The target was a DUF1507 family protein from Liquorilactobacillus.

Target sequence: MLKENSLLKRYVLLVLETLELKYLYDIIALVKKGAEIMRESVSREEVLNALAKDAEKIQALLDKQRNLLCLSQCPAFEEVADTQLYGFSKEVHLAQSCGLISGKEGQEIIKNLEHILSDIYVTAGEDK

Starting minibinder sequence: MTLEEFDELLRRYGFRTERERLRALALHAAVALAKGIESPEEILRFAAEEVEEWARERGRPPLQ

Modelled complex:
Amino acid sequence: MLKENSLLKRYVLLVLETLELKYLYDIIALVKKGAEIMRESVSREEVLNALAKDAEKIQALLDKQRNLLCLSQCPAFEEVADTQLYGFSKEVHLAQSCGLISGKEGQEIIKNLEHILSDIYVTAGEDK
Amino acid sequence: MTLEEFDELLRRYGFRTERERLRALALHAAVALAKGIESPEEILRFAAEEVEEWARERGRPPLQ
Repeated sequence: MLKENSLLKRYVLLVLETLELKYLYDIIALVKKGAEIMRESVSREEVLNALAKDAEKIQALLDKQRNLLCLSQCPAFEEVADTQLYGFSKEVHLAQSCGLISGKEGQEIIKNLEHILSDIYVTAGEDK
Repeated sequence: MTLEEFDELLRRYGFRTERERLRALALHAAVALAKGIESPEEILRFAAEEVEEWARERGRPPLQ
């Protein structure tokens, strides 16, 4: 279990565990409370560190999955990468919207991870 | 935009499980609320626009 570096992930998982998609208004209420907690309790430095650690975890996950699944018939590496990038990009957008990072910083952070994951896919893990 | 329309949009982009679609909604709602968008319908429209833009940038056309 991760502490403050994964507060956003933990909150999102709680929402997923306790609600069904049909409860839109309740989902929004819980999300609003979580966003307020983030704004009041999380500094810019903490967000940047958390985003950097999340990016490293995603890179490591996909590095390992490429080694384990390169001949797999299960969902493709790209589908896993898309899901991880999607969640990461929304965490970055949330930090931007809370005023903790700039729009340019957010774009650079997302593009950097996308580039790293593309390199893993194309180079077949030559850097291992 | 209704919740069902948003859910179908995400299915078209390959979000196969309800959990993935709920996660997408929760994260987009958080961003929209931080920007001052509070109407559920406008939150869904904002989320749909963001998903389509992201999919376009990745070269990922919708599934049928």

Every structure and outcome described here reflects a computational prediction of the interface, and none was measured in a laboratory.

## Step 1: L10G+E38M

Introduced into the starting binder, L10G+E38M compromised predicted affinity. Neither design could be placed reliably on the target, so no contact explained the loss. Glycine in place of leucine may have destabilized helix 1, although its effect could not be separated from that of the new loop methionine.

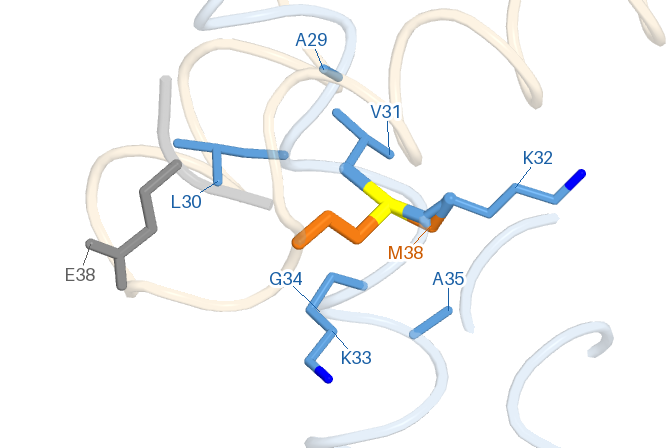
E38M near target V31, K32 and K33, with the old binder laid onto the new pose (old side chain gray, new side chain orange, target residues blue). The close-ups each come from a single predicted structure, whose polar contacts are dashed; the text follows the consensus of the predictions, so the two can differ.

## Step 2: R21L+H28Q+A30L+L33Y

Against the running best, still the starting design, the R21L+H28Q+A30L+L33Y variant lost on predicted affinity. The changes removed a charge from helix 2 and added bulk at positions 30 and 33, but the binding mode remained unresolved.

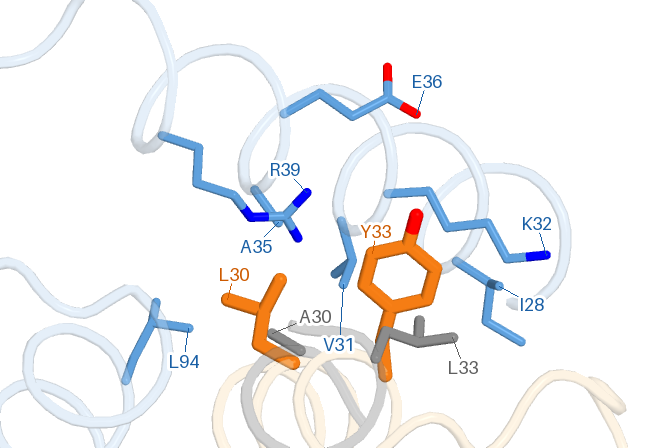
L33Y and A30L on the binder, with target I28, V31, K32 and L94.

## Step 3: D7V+L22W

It seemed that D7V+L22W left modelled affinity about where it was. Valine replaced an acid in helix 1 and tryptophan enlarged a hydrophobic side chain in helix 2, without producing a well-defined complex. Neither change was kept.

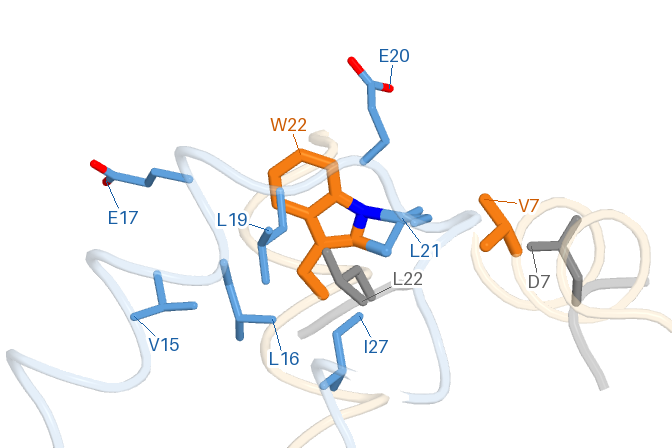
L22W and D7V on the binder, with target L16, L21 and I27.

## Step 4: R21I+A29S

For R21I+A29S, the predicted outcome was a loss of affinity relative to the starting design. Both new residues favor helices less than those they replaced, which may have weakened helix 2, but no dependable contacts were available to explain the result.

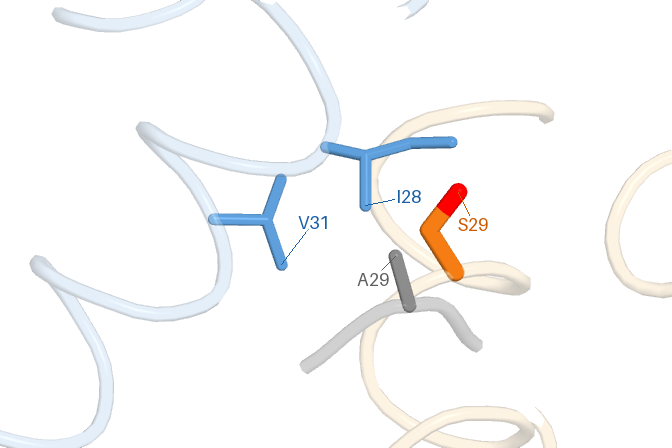
A29S on the binder, with target I28 and V31.

## Step 5: L3F+L25V

In the L3F+L25V variant, predicted recognition of the target was much the same as in the running best. One hydrophobic side chain grew in helix 1 and another shrank in helix 2. The binder's placement stayed uncertain, and the pair was dropped.

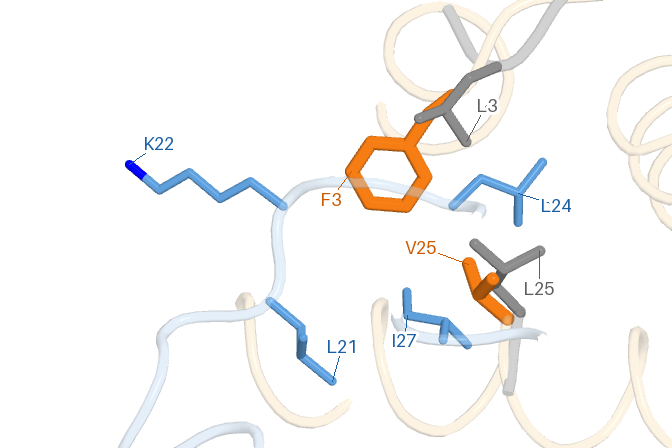
L3F and L25V on the binder, with target L21, K22, L24 and I27.

## Step 6: R21A+A30L

Introducing R21A+A30L into the starting binder reduced its computed affinity. Both positions lay in helix 2, and neither had trustworthy contacts. Every replacement of binder R21 so far had accompanied a loss, though always alongside other changes.

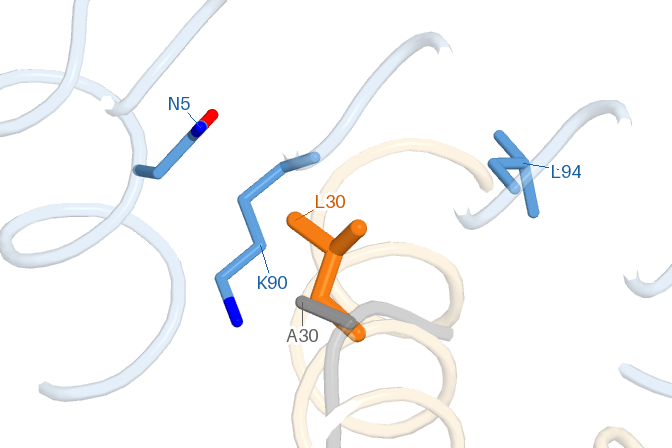
A30L with target N5, K90 and L94, the old binder laid onto the new pose.

## Step 7: R23K+V31R

The R23K+V31R variant lost to the running best on expected affinity. In helix 2, R23K preserved a positive charge, whereas V31R exchanged a small hydrophobic group for a long, charged one. Without a credible model of the complex, the loss could be assigned to neither.

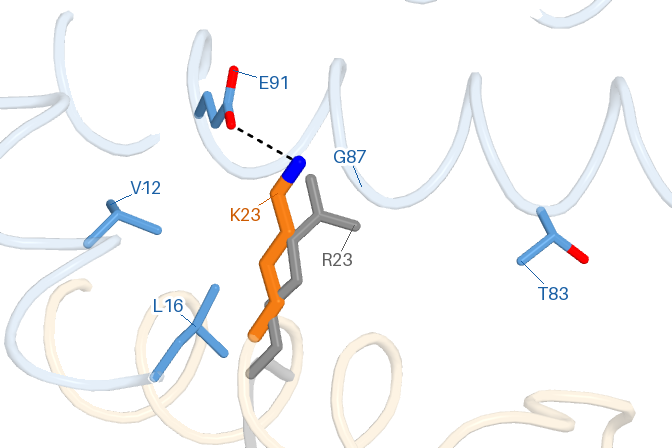
R23K on the binder, with target L16, G87 and E91.

## Step 8: G14A+R23N

G14A+R23N appeared to leave predicted affinity at its starting level. Restricting a flexible loop glycine and removing a charge from helix 2 did not settle the binder on the target, and the changes were not retained.

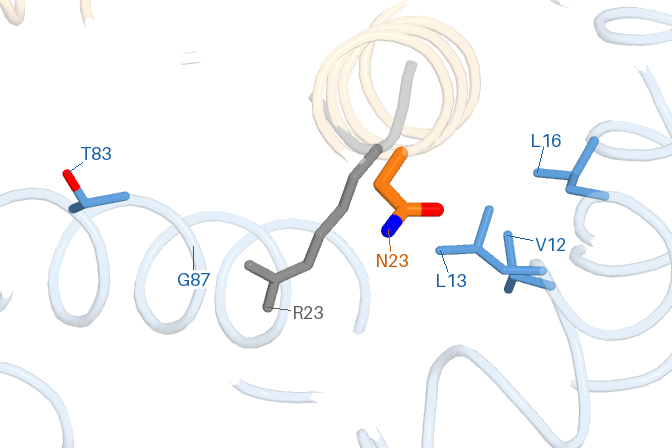
R23N on the binder, with target V12, L16, T83 and G87.

## Step 9: E18F+A26I+L27W+K35H

The prediction for E18F+A26I+L27W+K35H was a loss of affinity against the running best. Helix 2 became bulkier and considerably more hydrophobic, yet no clear interface emerged. Added nonpolar surface was apparently insufficient to define one.

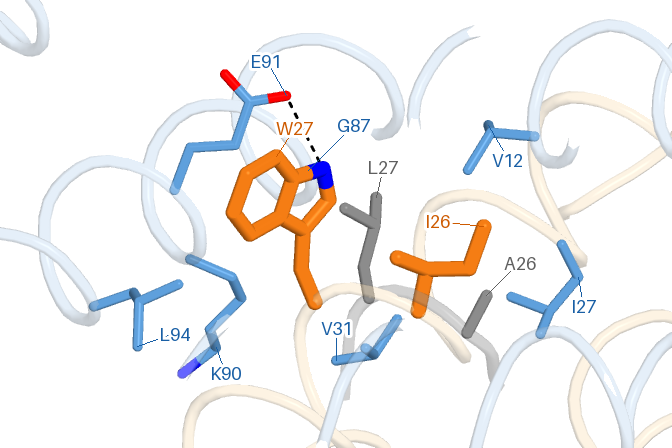
L27W and A26I on the binder, with target I27, K90, E91 and L94.

## Step 10: R16H+E18Y

With R16H+E18Y, modelled recognition of the target was essentially unchanged. Rings replaced charged side chains in the first loop and early in helix 2, but their partners could not be identified. The starting design remained the running best.

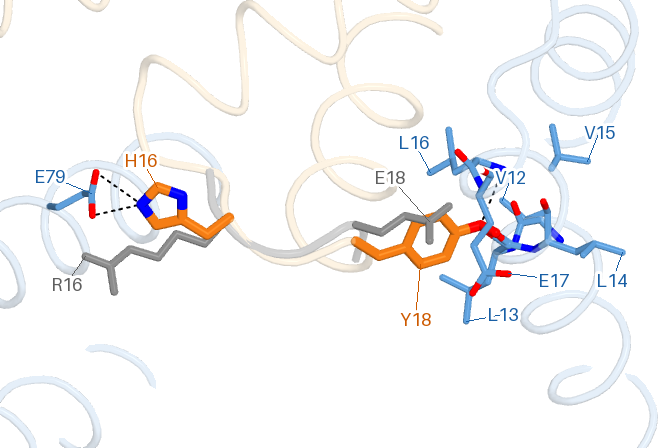
E18Y and R16H with target L16, E17 and E79, the old binder laid onto the new pose.

## Step 11: D7E+H28D

Introduced into the starting binder, D7E+H28D greatly improved predicted affinity, and the variant became the running best. For the first time, the binder adopted a well-defined position on the target. Its D28, in helix 2, formed a hydrogen bond to target Y86 and a salt bridge with target K90, while packing against both. Binder E7, in helix 1, made no consistent contact.

The contacts pointed to H28D as the likelier cause, although it was not tested alone. A short carboxylate can accept a hydrogen bond from tyrosine while pairing with lysine, whereas histidine offers no negative charge.

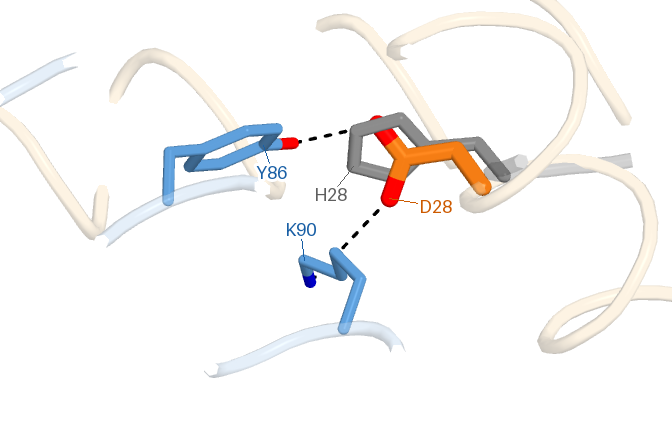
H28D on the binder, with target Y86 and K90.

## Step 12: L3A+F15T+L33F+E50D

Against the new running best, the L3A+F15T+L33F+E50D variant lost heavily on predicted affinity and was discarded. Beforehand, binder L3 had grazed target L24, loop residue F15 had rested against target T83 and Y86, and binder L33 had packed against target V31 and K32. From helix 3, E50 had formed another salt bridge with target K90.

Afterwards, the binder could no longer be placed reliably. Removing the ring at position 15, crowding position 33 or shortening the acid at position 50 could each have contributed.

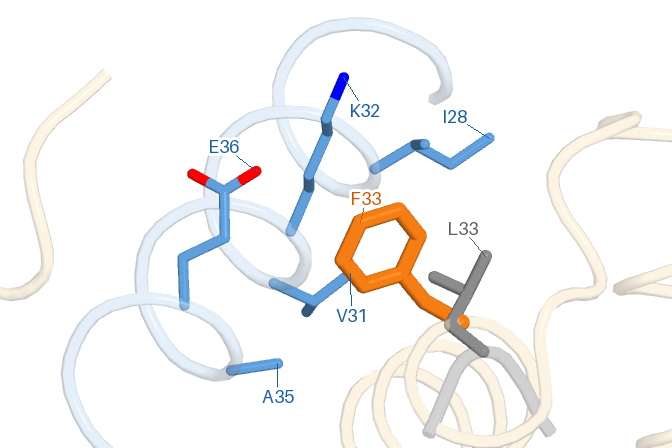
L33F on the binder, with target I28, V31 and K32.

## Step 13: L3F+R23M+E50D+R58Q

It seemed that L3F+R23M+E50D+R58Q left computed affinity far below that of the running best, and the binding mode again became uncertain. Apart from binder L3, with its marginal contact, each replaced residue had formed salt bridges: R23 with target E91, E50 with target K90, and R58, in helix 3, with target D82 and E114. Methionine and glutamine carry no charge, and aspartate has less reach than glutamate, so disrupted charge pairing was a plausible explanation. E50D was shared with the previous step but was never isolated.

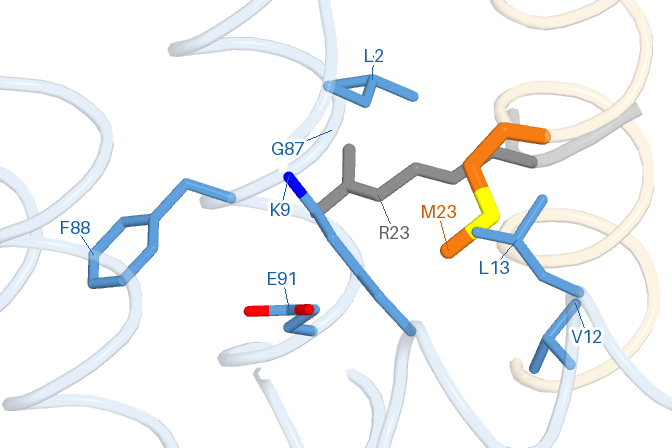
R23M on the binder, with target G87, F88 and E91.

## Step 14: G14A+E18D

For G14A+E18D, the predicted outcome was a large loss of affinity, and the running best stood. Binder G14 had only brushed target E79 and T83, and binder E18 had no stable partner, so the contacts did not explain why the variant lacked a defined placement. The loop may have needed glycine's flexibility, or aspartate may have weakened helix 2. G14A had been part of a tie in step 8, but there had then been no established interface to disturb.

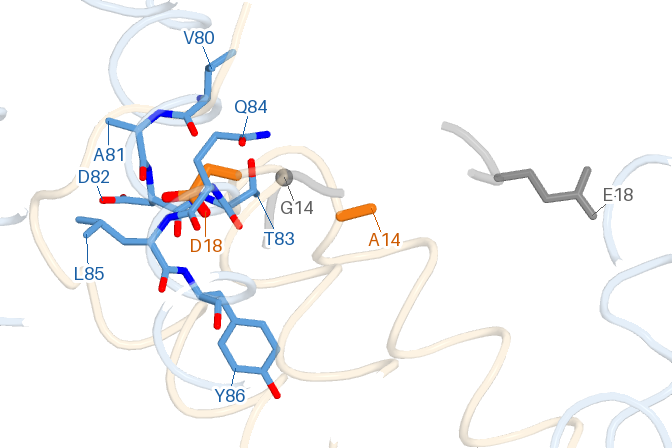
G14A and E18D with target D82, T83 and Y86, the variant laid onto the earlier design's pose.

## Step 15: E18Y+E20Q+A34R+E52R

In the E18Y+E20Q+A34R+E52R variant, predicted recognition of the target was better, and all four changes entered the running best. Binder Y18 packed against target L21, where glutamate had made no lasting contact, and binder Q20 came into light contact with target T83 and Q84. Binder A34 had scarcely reached target S97, whereas arginine hydrogen-bonded to its side chain and backbone and lay against target L94, S97 and C98, albeit near the like charge of target R39. Position 52, in helix 3, had no steady partner in either design.

The new packing may have outweighed the contacts lost between binder R60 and target D82 and between binder L63 and target E79. Removing three glutamates may also have eased repulsion from the target's acidic residues.

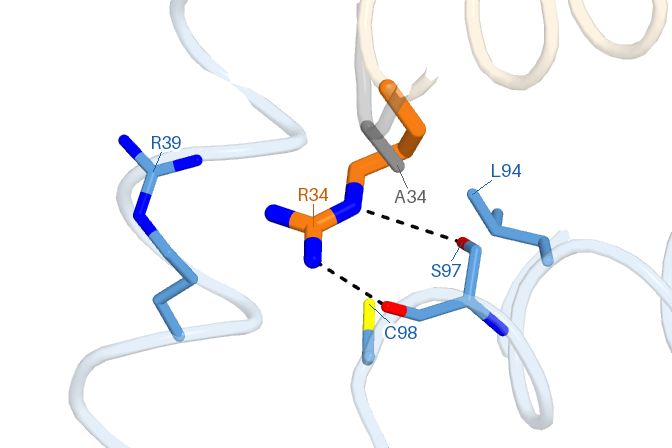
A34R on the binder, with target R39, L94, S97 and C98.

## Step 16: D28E+R34A

Introduced into the running best, D28E+R34A severely compromised predicted affinity and was not kept. Binder E28 retained the hydrogen bond to target Y86 and the salt bridge with target K90, while A34 gave up the arginine's hydrogen bonds and touched only target S97. Elsewhere, binder V31 gained contact with target L94, but binder A24 and A29 parted from target Y86 and V31, respectively. The longer acid may have preserved its own interactions at the cost of close packing along helix 2, although this step alone could not separate the two changes.

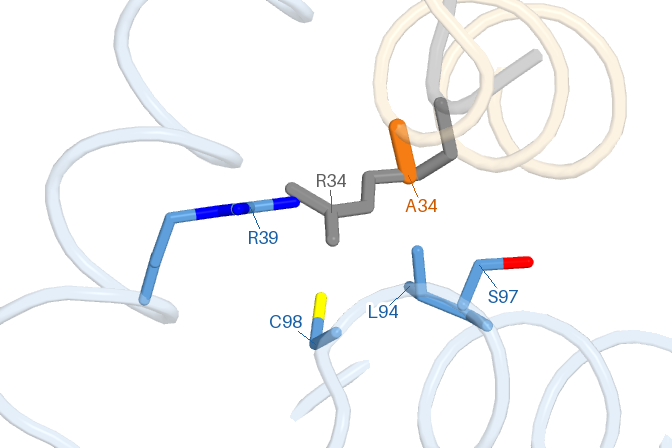
R34A on the binder, with target R39, L94, S97 and C98.

## Step 17: R34A+P61K

Against the running best from step 15, the R34A+P61K variant won on predicted affinity and was carried forward. Binder A34 only skimmed target L94 and S97, sacrificing the hydrogen bonds but removing a positive charge from beside target R39. Loop position 61 had no consistent contact before or after. However, binder V31 now packed against target L94, and binder R60 against target E79 and D82, perhaps because replacing proline freed the loop.

Since R34A had now accompanied both a gain and a loss, D28E became the more probable cause of the decline in step 16.

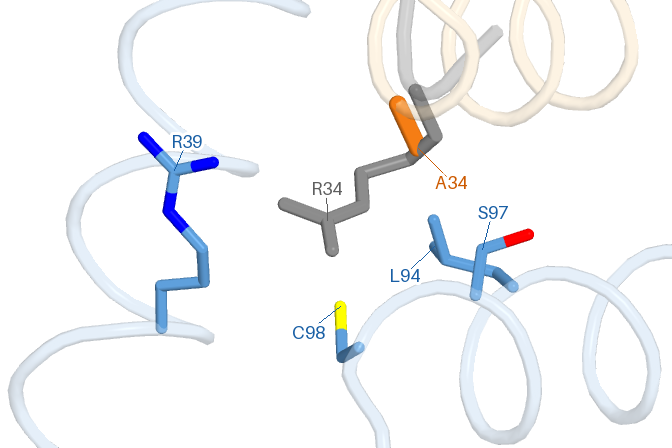
The binder's R34A change, shown with target R39, L94, S97 and C98.

## Step 18: Q20T+A30V

Q20T+A30V appeared to leave modelled affinity far lower than in the running best, and the pair was rejected. Binder position 20 traded a faint contact with target T83 for one with target Q84. Binder A30 had packed against target L94; valine kept that contact and added target V31, while binder R23 gained target L16.

These additional contacts did not account for the loss. Threonine and valine both branch at the beta carbon and may have strained helix 2. Alternatively, position 30 may have had little spare room, consistent with the losses of both earlier variants containing A30L.

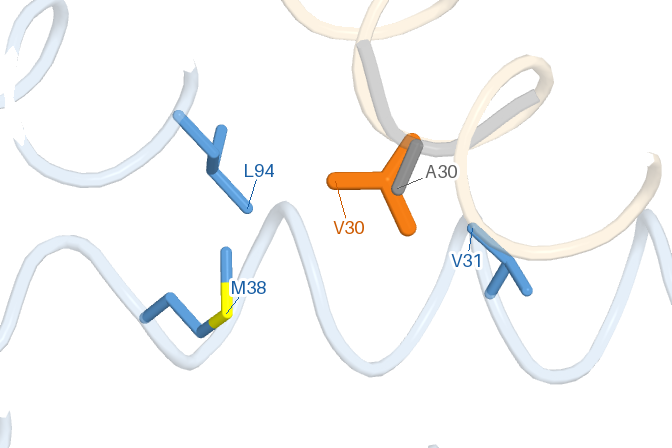
A30V on the binder, with target V31, M38 and L94.

## The resulting design and the target's preferences

The best design overall was that of step 17, which differed from the start by D7E+E18Y+E20Q+H28D+E52R+P61K. Its predicted affinity was far higher, and its interface was modelled with confidence.

Final sequence: MTLEEFEELLRRYGFRTYRQRLRALALDAAVALAKGIESPEEILRFAAEEVREWARERGRKPLQ

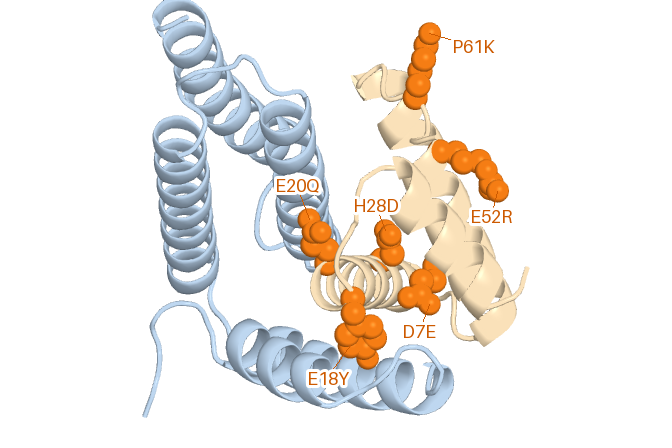
The whole final complex, with the target in pale blue, the binder in pale orange and the side chains that differ from the start as orange spheres.

The predictions favored a binder that matched the charges around target Y86 and K90. Binder D28 engaged both residues, and a short aspartate appeared to suit this position better than glutamate. Binder E50 also paired with target K90, while F15, A24, V51 and W54 of the binder packed around target Y86. Binder arginines met the surrounding acids: R16 paired with target E79, R23 with target E91, R58 with target D82 and E114, and R60 with target D82.

Hydrophobic side chains carried much of the remainder. Binder L3, L22 and L25 gathered around target L21, as did Y18, which also hydrogen-bonded to the backbone of that target loop. Binder L33, P40, I43 and L44 covered the target helix between L24 and K32, and binder L27, A30 and V31 lay along the target surface formed by K90, E91 and L94.

The predictions disfavored variants that lengthened D28, shortened E50, neutralized R23 and R58, replaced G14 or F15 in the established interface, or enlarged A30, although each caution rested on combined changes. Arginine at position 34 appeared dispensable despite its hydrogen bonds. Overall, the models favored complementary charges of suitable reach, flanked by hydrophobic packing, with small side chains where helix 2 lay close to the target.